# Side-chain replacements in a minibinder against NimA

The target is the nitroimidazole reductase NimA from Bacteroidota.

Target sequence: MTDLTSSEVLNILNDNYTGHLGFTVEGNPFVLPISYYYDKEEHAIISYSAEGHKIDAMRKNPSASLFIAEVQSVYNWQSVLVHGTFEELKGTDAKQRLHQFTEGIQSIIQNKEDRETEFISEFSSKGYSHGVPVVYRIKILKITGKRKET

Starting binder sequence: MTEEEYNEKYDRLFDMADAIVAEAIEKYDSVKDQYRYIQRALREAFKGIDDPDDRRYLSGLALIILMEAQMGY

In silico complex, binder last:
């Protein structure tokens, strides 16, 4: 197992659109999946959510993490861990970033799904909740990456 | 386009996508069937939307809302 270079870390961030968001509620850790887009220009993670527990929690304590893993087998995988801070976006800026997020994810999925199908079908939709969109970023403080090849 | 017109258009497009996804989830249990419904509903919505950038954005919004629904807690 080895550390990834900065370039390899950024490639993993750019090539993926889902990850596991870490946040705290009254000192207790929680991890939930999210969709995201890496904004190179701002060096930040952009995401969207309905109102809910993760948003409420990050408003109270903006410390957050994002974990992305690419696992081919037990002997071949790479992962990235982002540490950063939550920032909720408002008004026209939120709409512009939601557009950027949506377009960015469409591009990644179009490239992958045209060649590798079925990603959407892996999860249940029973958790659907109507709501006003919360557009936010995770301003990146630190990134680390690991790889295993055997 | 003015800032007000921009905000109003994008709020409307979001509301359209949200309604389409809500209907898909109401009607179907499987994500595959929900996705098929969404594609049909988008084709109908496009009849009222001339701008290809707006069509693309509506499609993307529906996709990200469906993805969020699958990841919801």
């Amino acid at each position: 197992m080895t550390d990834l270079t900065s370039s390899e870390v950024l490639n993993i961030l750019n090539d993926n659109y889902t990850g596991h968001l870490g946040f705290t509620v009254e000192g207790n850790p929680f991890v939930l999946p999210i969709s995201y887009y890496y904004d190179k220009e701002e060096h930040a993670i952009i995401s969207y959510s309905a109102e809910g527990h993760k948003i409420d929690a990050m408003r109270k304590n903006p410390s957050a993490s994002l974990f992305i893993a690419e696992v081919q087998s037990v002997y071949n995988w790479q992962s990235v861990l982002v540490h950063g801070t939550f920032e909720e976006l408002k008004g026209t800026d939120a709409k512009q970033r939601l557009h950027q997020f949506t377009e960015g994810i469409q591009s990644i999925i179009q490239n992958k799904e045209d060649r590798e199908t079925e990603f959407i079908s892996e999860f249940s939709s029973k958790g659907y909740s109507h709501g006003v969109p919360v557009v936010y970023r995770i301003k990146i403080l630190k990134i680390t990456g690991k790889r295993k090849e055997t | 386009m003015t800032e007000e017109e921009y905000n109003e258009k994008y709020d409307r497009l979001f509301d359209m996508a949200d309604a389409i996804v809500a209907e898909a989830i109401e009607k179907y249990d499987s994500v595959k069937d929900q996705y098929r419904y969404i594609q049909r509903a988008l084709r109908e919505a496009f009849k009222g939307i001339d701008d290809p950038d707006d069509r693309r954005y509506l499609s993307g919004l529906a996709l990200i809302i469906l993805m969020e629904a699958q990841m919801g807690y």

All structures and binding effects described here come from computational prediction, not from measurement.

## Variant 1: Y6F

Replacing Tyr6 in the binder's first helix with phenylalanine leaves the prediction about level. Tyrosine packs against target Thr92 and Gln96, and phenylalanine keeps both while also reaching Lys95. The hydroxyl therefore seems dispensable. The starting design remains the template, the best design so far, on which the next variant is built.

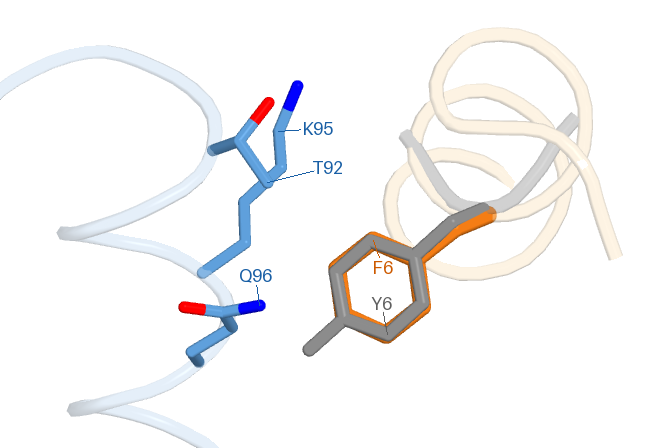
Y6F beside target Thr92, Lys95 and Gln96, with the old side chain gray, the new one orange and target residues blue. These views use one predicted model apiece and draw its polar contacts as dashes; the text counts only contacts that most of the models share.

## Variant 2: M71Q

With glutamine in place of Met71 in helix 3, the binder comes out ahead in the prediction. Methionine rests against target Thr18, Pro33 and Ile34, whereas glutamine only grazes Pro33, Ile34, Ser35 and Lys54. These lighter contacts do not explain the gain, although an amide may suit the neighboring serine and lysine better than a nonpolar side chain does. M71Q enters the template.

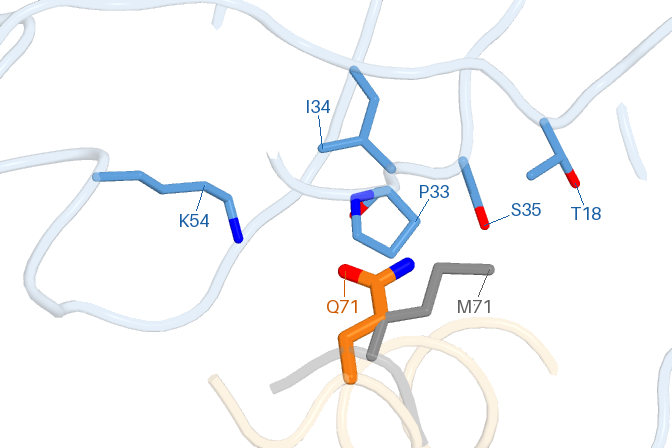
M71Q with target Thr18, Pro33, Ile34, Ser35 and Lys54.

## Variant 3: Y6W

Tryptophan at binder position 6 has a neutral predicted effect. Like phenylalanine, it adds target Lys95 to the contacts with Thr92 and Gln96. Elsewhere, binder Leu61 and Ile64 reach target Thr102, while binder Glu3 stops packing against Thr92. A larger ring appears to offer no advantage, and the template keeps Tyr6.

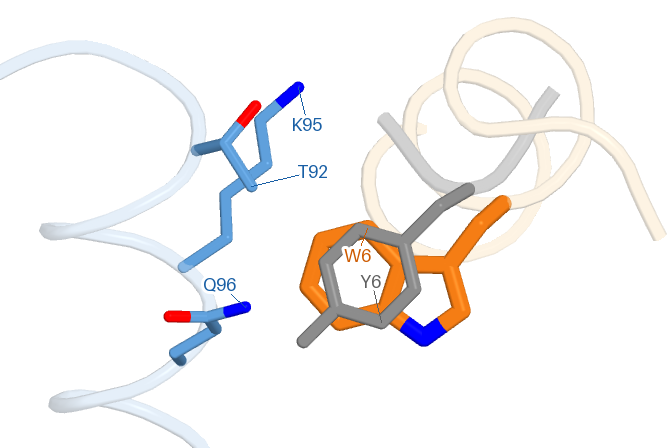
Y6W with target Thr92, Lys95 and Gln96.

## Variant 4: N7D/E68D

Aspartate replaces both Asn7 in helix 1 and Glu68 in helix 3, and the variant comes out even with the template. Asp7 keeps the hydrogen bond to target Thr92 and turns packing against Lys95 into a salt bridge. Asp68 preserves the packing against target Tyr48 and Ser49 and the salt bridge to Lys54, but its hydrogen bond moves from Ser49 to the backbone of Ala50. An added salt bridge need not help, perhaps because charged groups must shed water to pair. Neither replacement is adopted here.

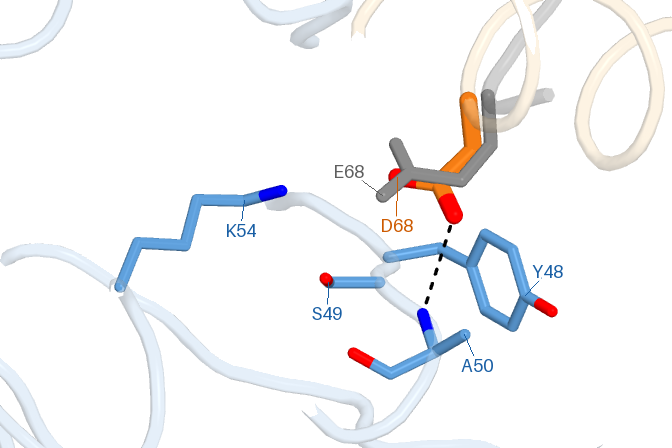
E68D with target Tyr48, Ser49, Ala50 and Lys54.

## Variant 5: Y28F

Changing Tyr28, in a binder loop, to phenylalanine makes little difference to the prediction. Neither ring has a lasting contact with the target, so the hydroxyl has no evident role at the interface. The template is unchanged.

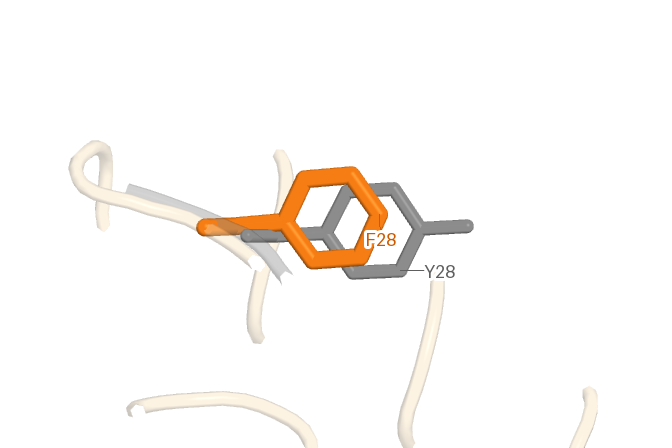
Y28F, with no target residue near enough to be drawn.

## Variant 6: S59F/I64F

Phenylalanines replace Ser59 and Ile64 in helix 3, and the predicted effect is strongly negative. Ser59 only brushes target Gln106, and Phe59 is similarly loose against Gln106 and Glu116. Phe64 keeps the isoleucine's partners, target Tyr48 and Phe101. Other contacts rearrange: binder Met67 leaves target Tyr17 for Phe119, and binder Tyr35 picks up target Glu116 and Ile120. The added bulk may alter how the helix sits, but neither ring can be blamed alone. Both are discarded.

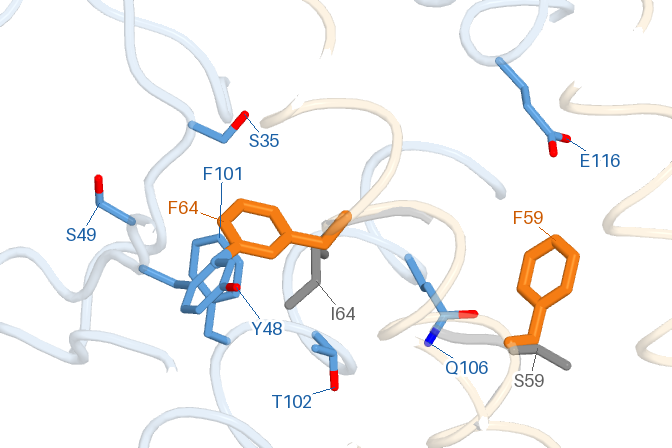
S59F/I64F amid target residues including Tyr48, Phe101, Gln106 and Glu116.

## Variant 7: D18M/R56T

With methionine for Asp18 in helix 1 and threonine for Arg56 in helix 3, the binder falls far behind in the prediction. Asp18 hydrogen-bonds to target Tyr128 and His130, whereas methionine makes only glancing contact with Tyr48, His130 and Gly131. Binder Ala22 and Ile65 also lose their packing against Tyr128. Thr56 retains the hydrogen bond to target Gln106, which is made through the binder's backbone. The disruption around Tyr128 is thus the likelier cause, though the pairing leaves this unproven. The template stands.

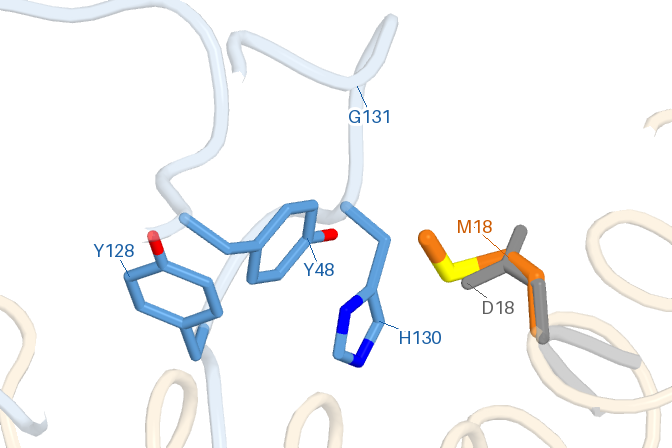
D18M with target Tyr48, Tyr128, His130 and Gly131.

## Variant 8: Y10F/D18P

In helix 1, Tyr10 becomes phenylalanine and Asp18 becomes proline, with a large negative predicted effect. In the template, Tyr10 lies against target His99 and Asp18 bonds to target Tyr128 and His130. The variant cannot be placed reliably on the target, so its contacts are unknown. Proline lacks both the carboxylate and the backbone NH that a helix uses, which makes it the more plausible culprit. Neither replacement is kept.

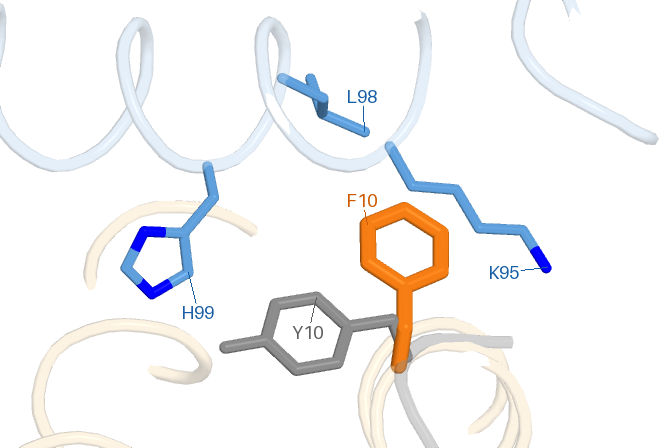
Y10F with target Lys95, Leu98 and His99.

## Variant 9: D18T/I65K

Threonine for Asp18, together with lysine for Ile65 in helix 3, puts the binder far behind the template in the prediction. Thr18 skims target Tyr128 and His130 without the aspartate's hydrogen bonds. Ile65 packs against target Tyr48 and Tyr128, and lysine trades this for a hydrogen bond to Tyr48. Lost polar bonds, a charge in an aromatic patch, or both could account for the result. New packing by binder Phe14, Val21 and Val31 does not compensate, and the pair is dropped.

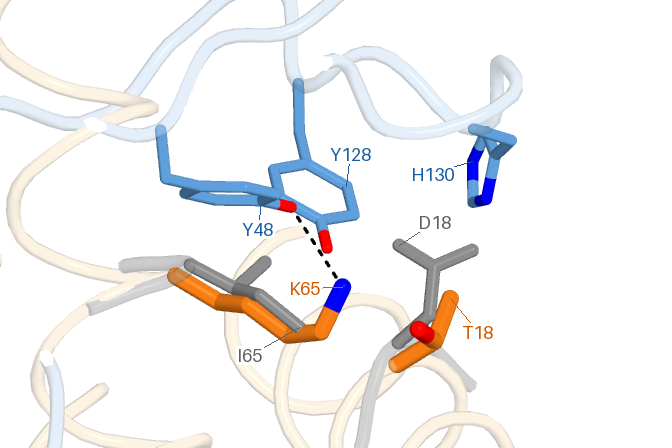
D18T/I65K with target Tyr48, Tyr128 and His130.

## Variant 10: A69H

Histidine in place of Ala69 in helix 3 leaves predicted binding essentially unchanged. Both side chains lie against target Tyr128. Binder Asp18 and Val21 gain packing on the same ring, and binder Gln71 bonds to the backbone of target Ser35. There seems to be room for a larger residue but no reward for it, so Ala69 stays.

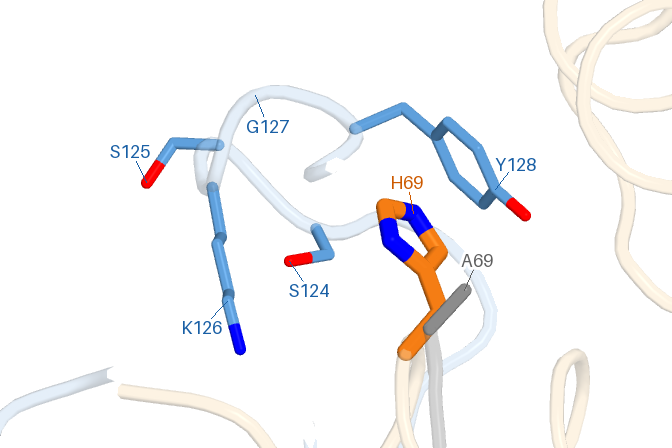
A69H beside the target segment from Ser124 to Tyr128.

## Variant 11: I25N

When Ile25 in helix 1 becomes asparagine, the predicted effect is neutral. Asparagine maintains the packing against target Tyr128, and binder Gln71 again bonds to the backbone of target Ser35. Position 25 apparently does not need a hydrophobic side chain, but the template retains isoleucine.

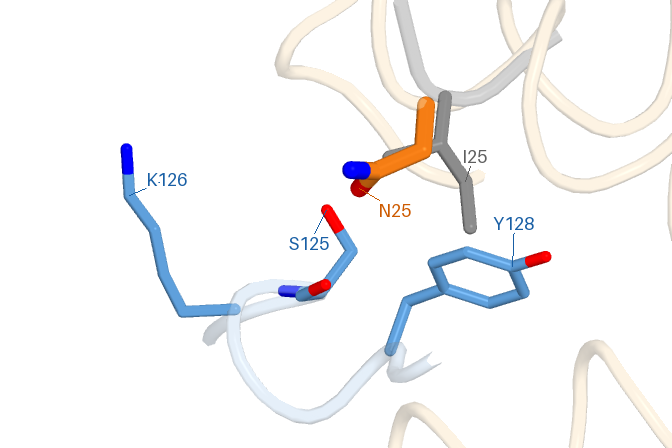
I25N with target Ser125, Lys126 and Tyr128.

## Variant 12: S30T/E68D

Threonine replaces Ser30 in a binder loop and aspartate replaces Glu68, and the predicted effect is positive. Serine has no persistent target contact, while threonine, with its extra methyl group, packs against target Phe123. Asp68 again keeps target Tyr48, Ser49 and Lys54 as partners and moves its hydrogen bond to the Ala50 backbone. Binder Leu61 and Ile64 gain target Thr102, and binder Gln70 gains target Phe119.

Because E68D is neutral alongside N7D, the threonine may be what matters, but neither replacement is tested alone. Both enter the template.

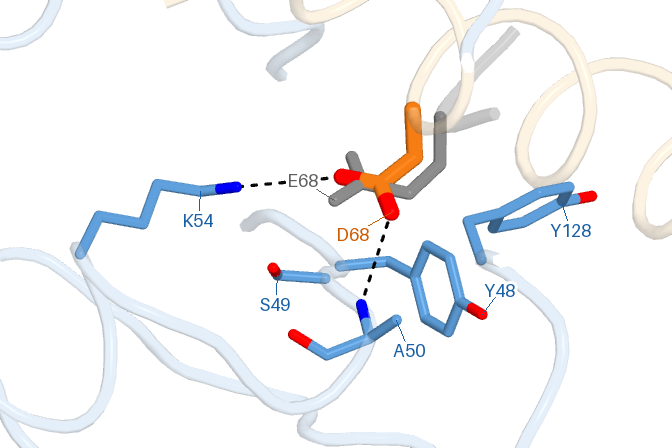
E68D with target Tyr48, Ser49, Ala50, Lys54 and Tyr128.

## Variant 13: E3D/D68P

Aspartate for Glu3 in helix 1 and proline for Asp68 leave the variant far behind in the prediction. The shorter Asp3 still touches target Thr92 but loses the hydrogen bond to it. Pro68 gives up target Tyr48, Ser49, Ala50 and Lys54 for a faint contact with Glu122. The whole binder shifts, separating its Asp29 from target Lys126 and its Thr30 from target Phe123. Proline probably distorts helix 3 as well as removing a charged anchor, although E3D may contribute. The template is retained.

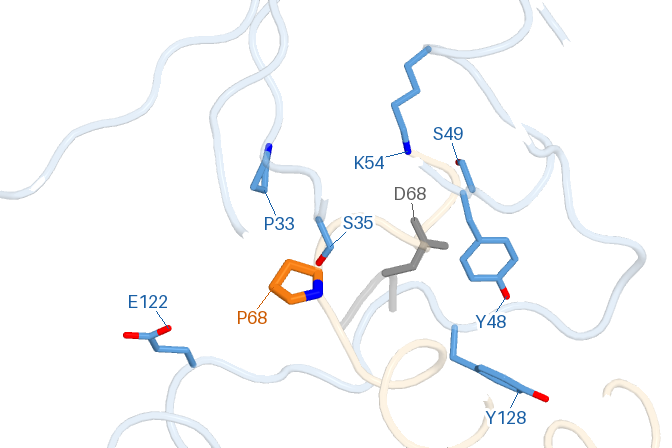
D68P amid target residues including Tyr48, Ser49, Lys54 and Glu122.

## Variant 14: Q70L

Replacing Gln70 in helix 3 with leucine has a strongly negative predicted effect. Glutamine packs against target Phe119 and hydrogen-bonds to the backbone of Ser121. The leucine side chain cannot form that bond and only brushes Ile120, Phe123 and Ser124. Binder Thr30 and Val31 also lose target Phe123, and Val31 loses its backbone bond to target Glu122. This single replacement suggests that the amide helps hold the target loop against the binder. Gln70 stays.

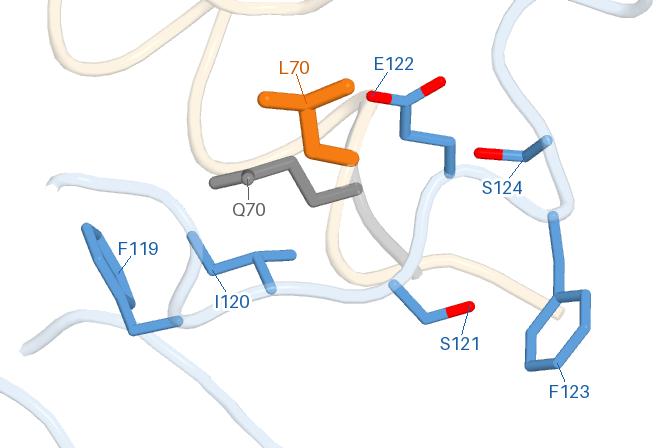
Q70L beside the target segment from Phe119 to Ser124.

## Variant 15: Y10M/K27R

With methionine for Tyr10 and arginine for Lys27, both in helix 1, the variant comes out ahead in the prediction. Tyrosine packs against target Lys95 and His99, methionine against Lys95 only. Neither residue at position 27 steadily engages the target. Farther away, binder Gln71 exchanges a hydrogen bond to target Lys54 for bonds to the backbone and side chain of Ser35, while binder Leu61 and Ile64 lose target Thr102. These mixed changes neither clearly explain the gain nor assign it to one replacement. Both join the template.

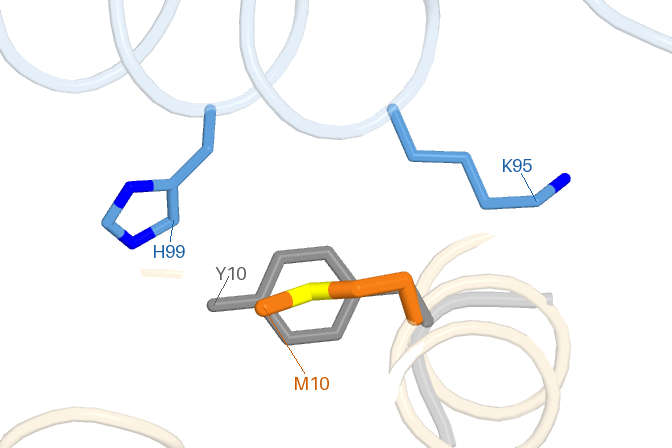
Y10M with target Lys95 and His99.

## Variant 16: Y6W/A19N

Tryptophan for Tyr6 and asparagine for Ala19, both in helix 1, come out level with the template. Trp6 keeps target Gln96 and exchanges Thr92 for Lys95. Asn19 just reaches target His130, where alanine has no regular contact. Position 6 again seems indifferent to which ring it carries, and neither replacement is adopted.

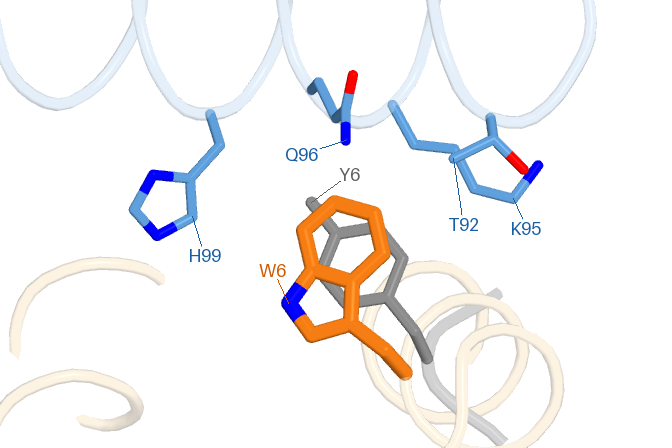
Y6W with target Thr92, Lys95, Gln96 and His99.

## Variant 17: A19N/D53E

Pairing A19N with glutamate for Asp53 in helix 3 produces no appreciable predicted change. Neither original residue is in steady contact with the target, and the new ones only graze it, Asn19 at His130 and Glu53 at Glu103. Binder Arg56 gains a salt bridge to Glu103, while binder Gln71 loses its bonds to target Ser35, so the changes may offset each other. The template stays as it is.

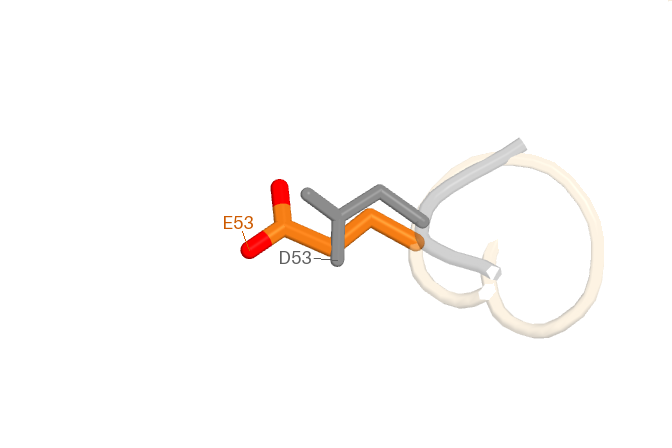
D53E, with no target residue close enough to be shown.

## The final design: Y10M/K27R/S30T/E68D/M71Q

The best design is variant 15. It comes out far ahead of the starting binder in the prediction, and its interface is modelled with confidence.

Final sequence: MTEEEYNEKMDRLFDMADAIVAEAIERYDTVKDQYRYIQRALREAFKGIDDPDDRRYLSGLALIILMDAQQGY

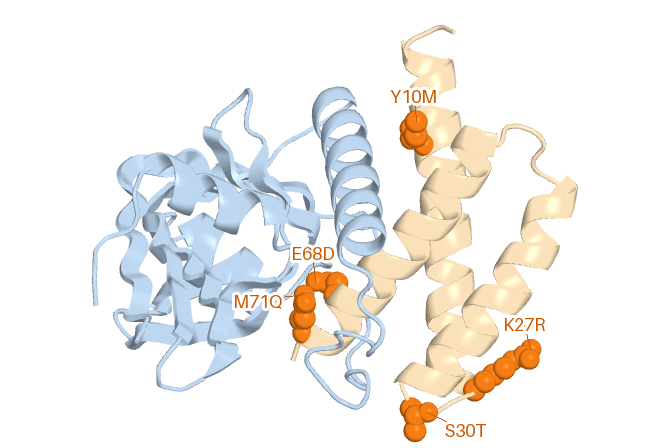
The final complex, with the target pale blue, the binder pale orange and side chains that differ from the start as orange spheres.

## What NimA wants from a binder

The predictions favor a nonpolar core supplied by helices 1 and 3. Binder Phe14, Ile64 and Ile65 meet target Tyr48, while binder Ala22, Ile25, Ile65 and Ala69 gather around target Tyr128. Along the target's helix, Leu98, His99 and Thr102 are covered by binder Tyr57 and Leu61, and Thr92 and Lys95 pair with the binder's polar Glu3, Asn7 and Asp11.

Around this core, the predictions favor well-placed polar groups: aspartate at binder position 18 for target Tyr128 and His130, an acidic residue at 68 for target Lys54, glutamine at 70 for the backbone of target Ser121, and glutamine over methionine at 71, beside target Ser35. Binder Thr30 with Asp68, and Met10 with Arg27, are supported only as pairs. Binder positions 6, 19, 25, 28 and 69 tolerate the replacements tried without benefiting from them.

The clearest thing to avoid is leucine at position 70. On the weaker evidence of paired replacements, the predictions also disfavor removing Asp18, putting proline in the contact helices, placing lysine at 65, and introducing phenylalanines at 59 and 64 together.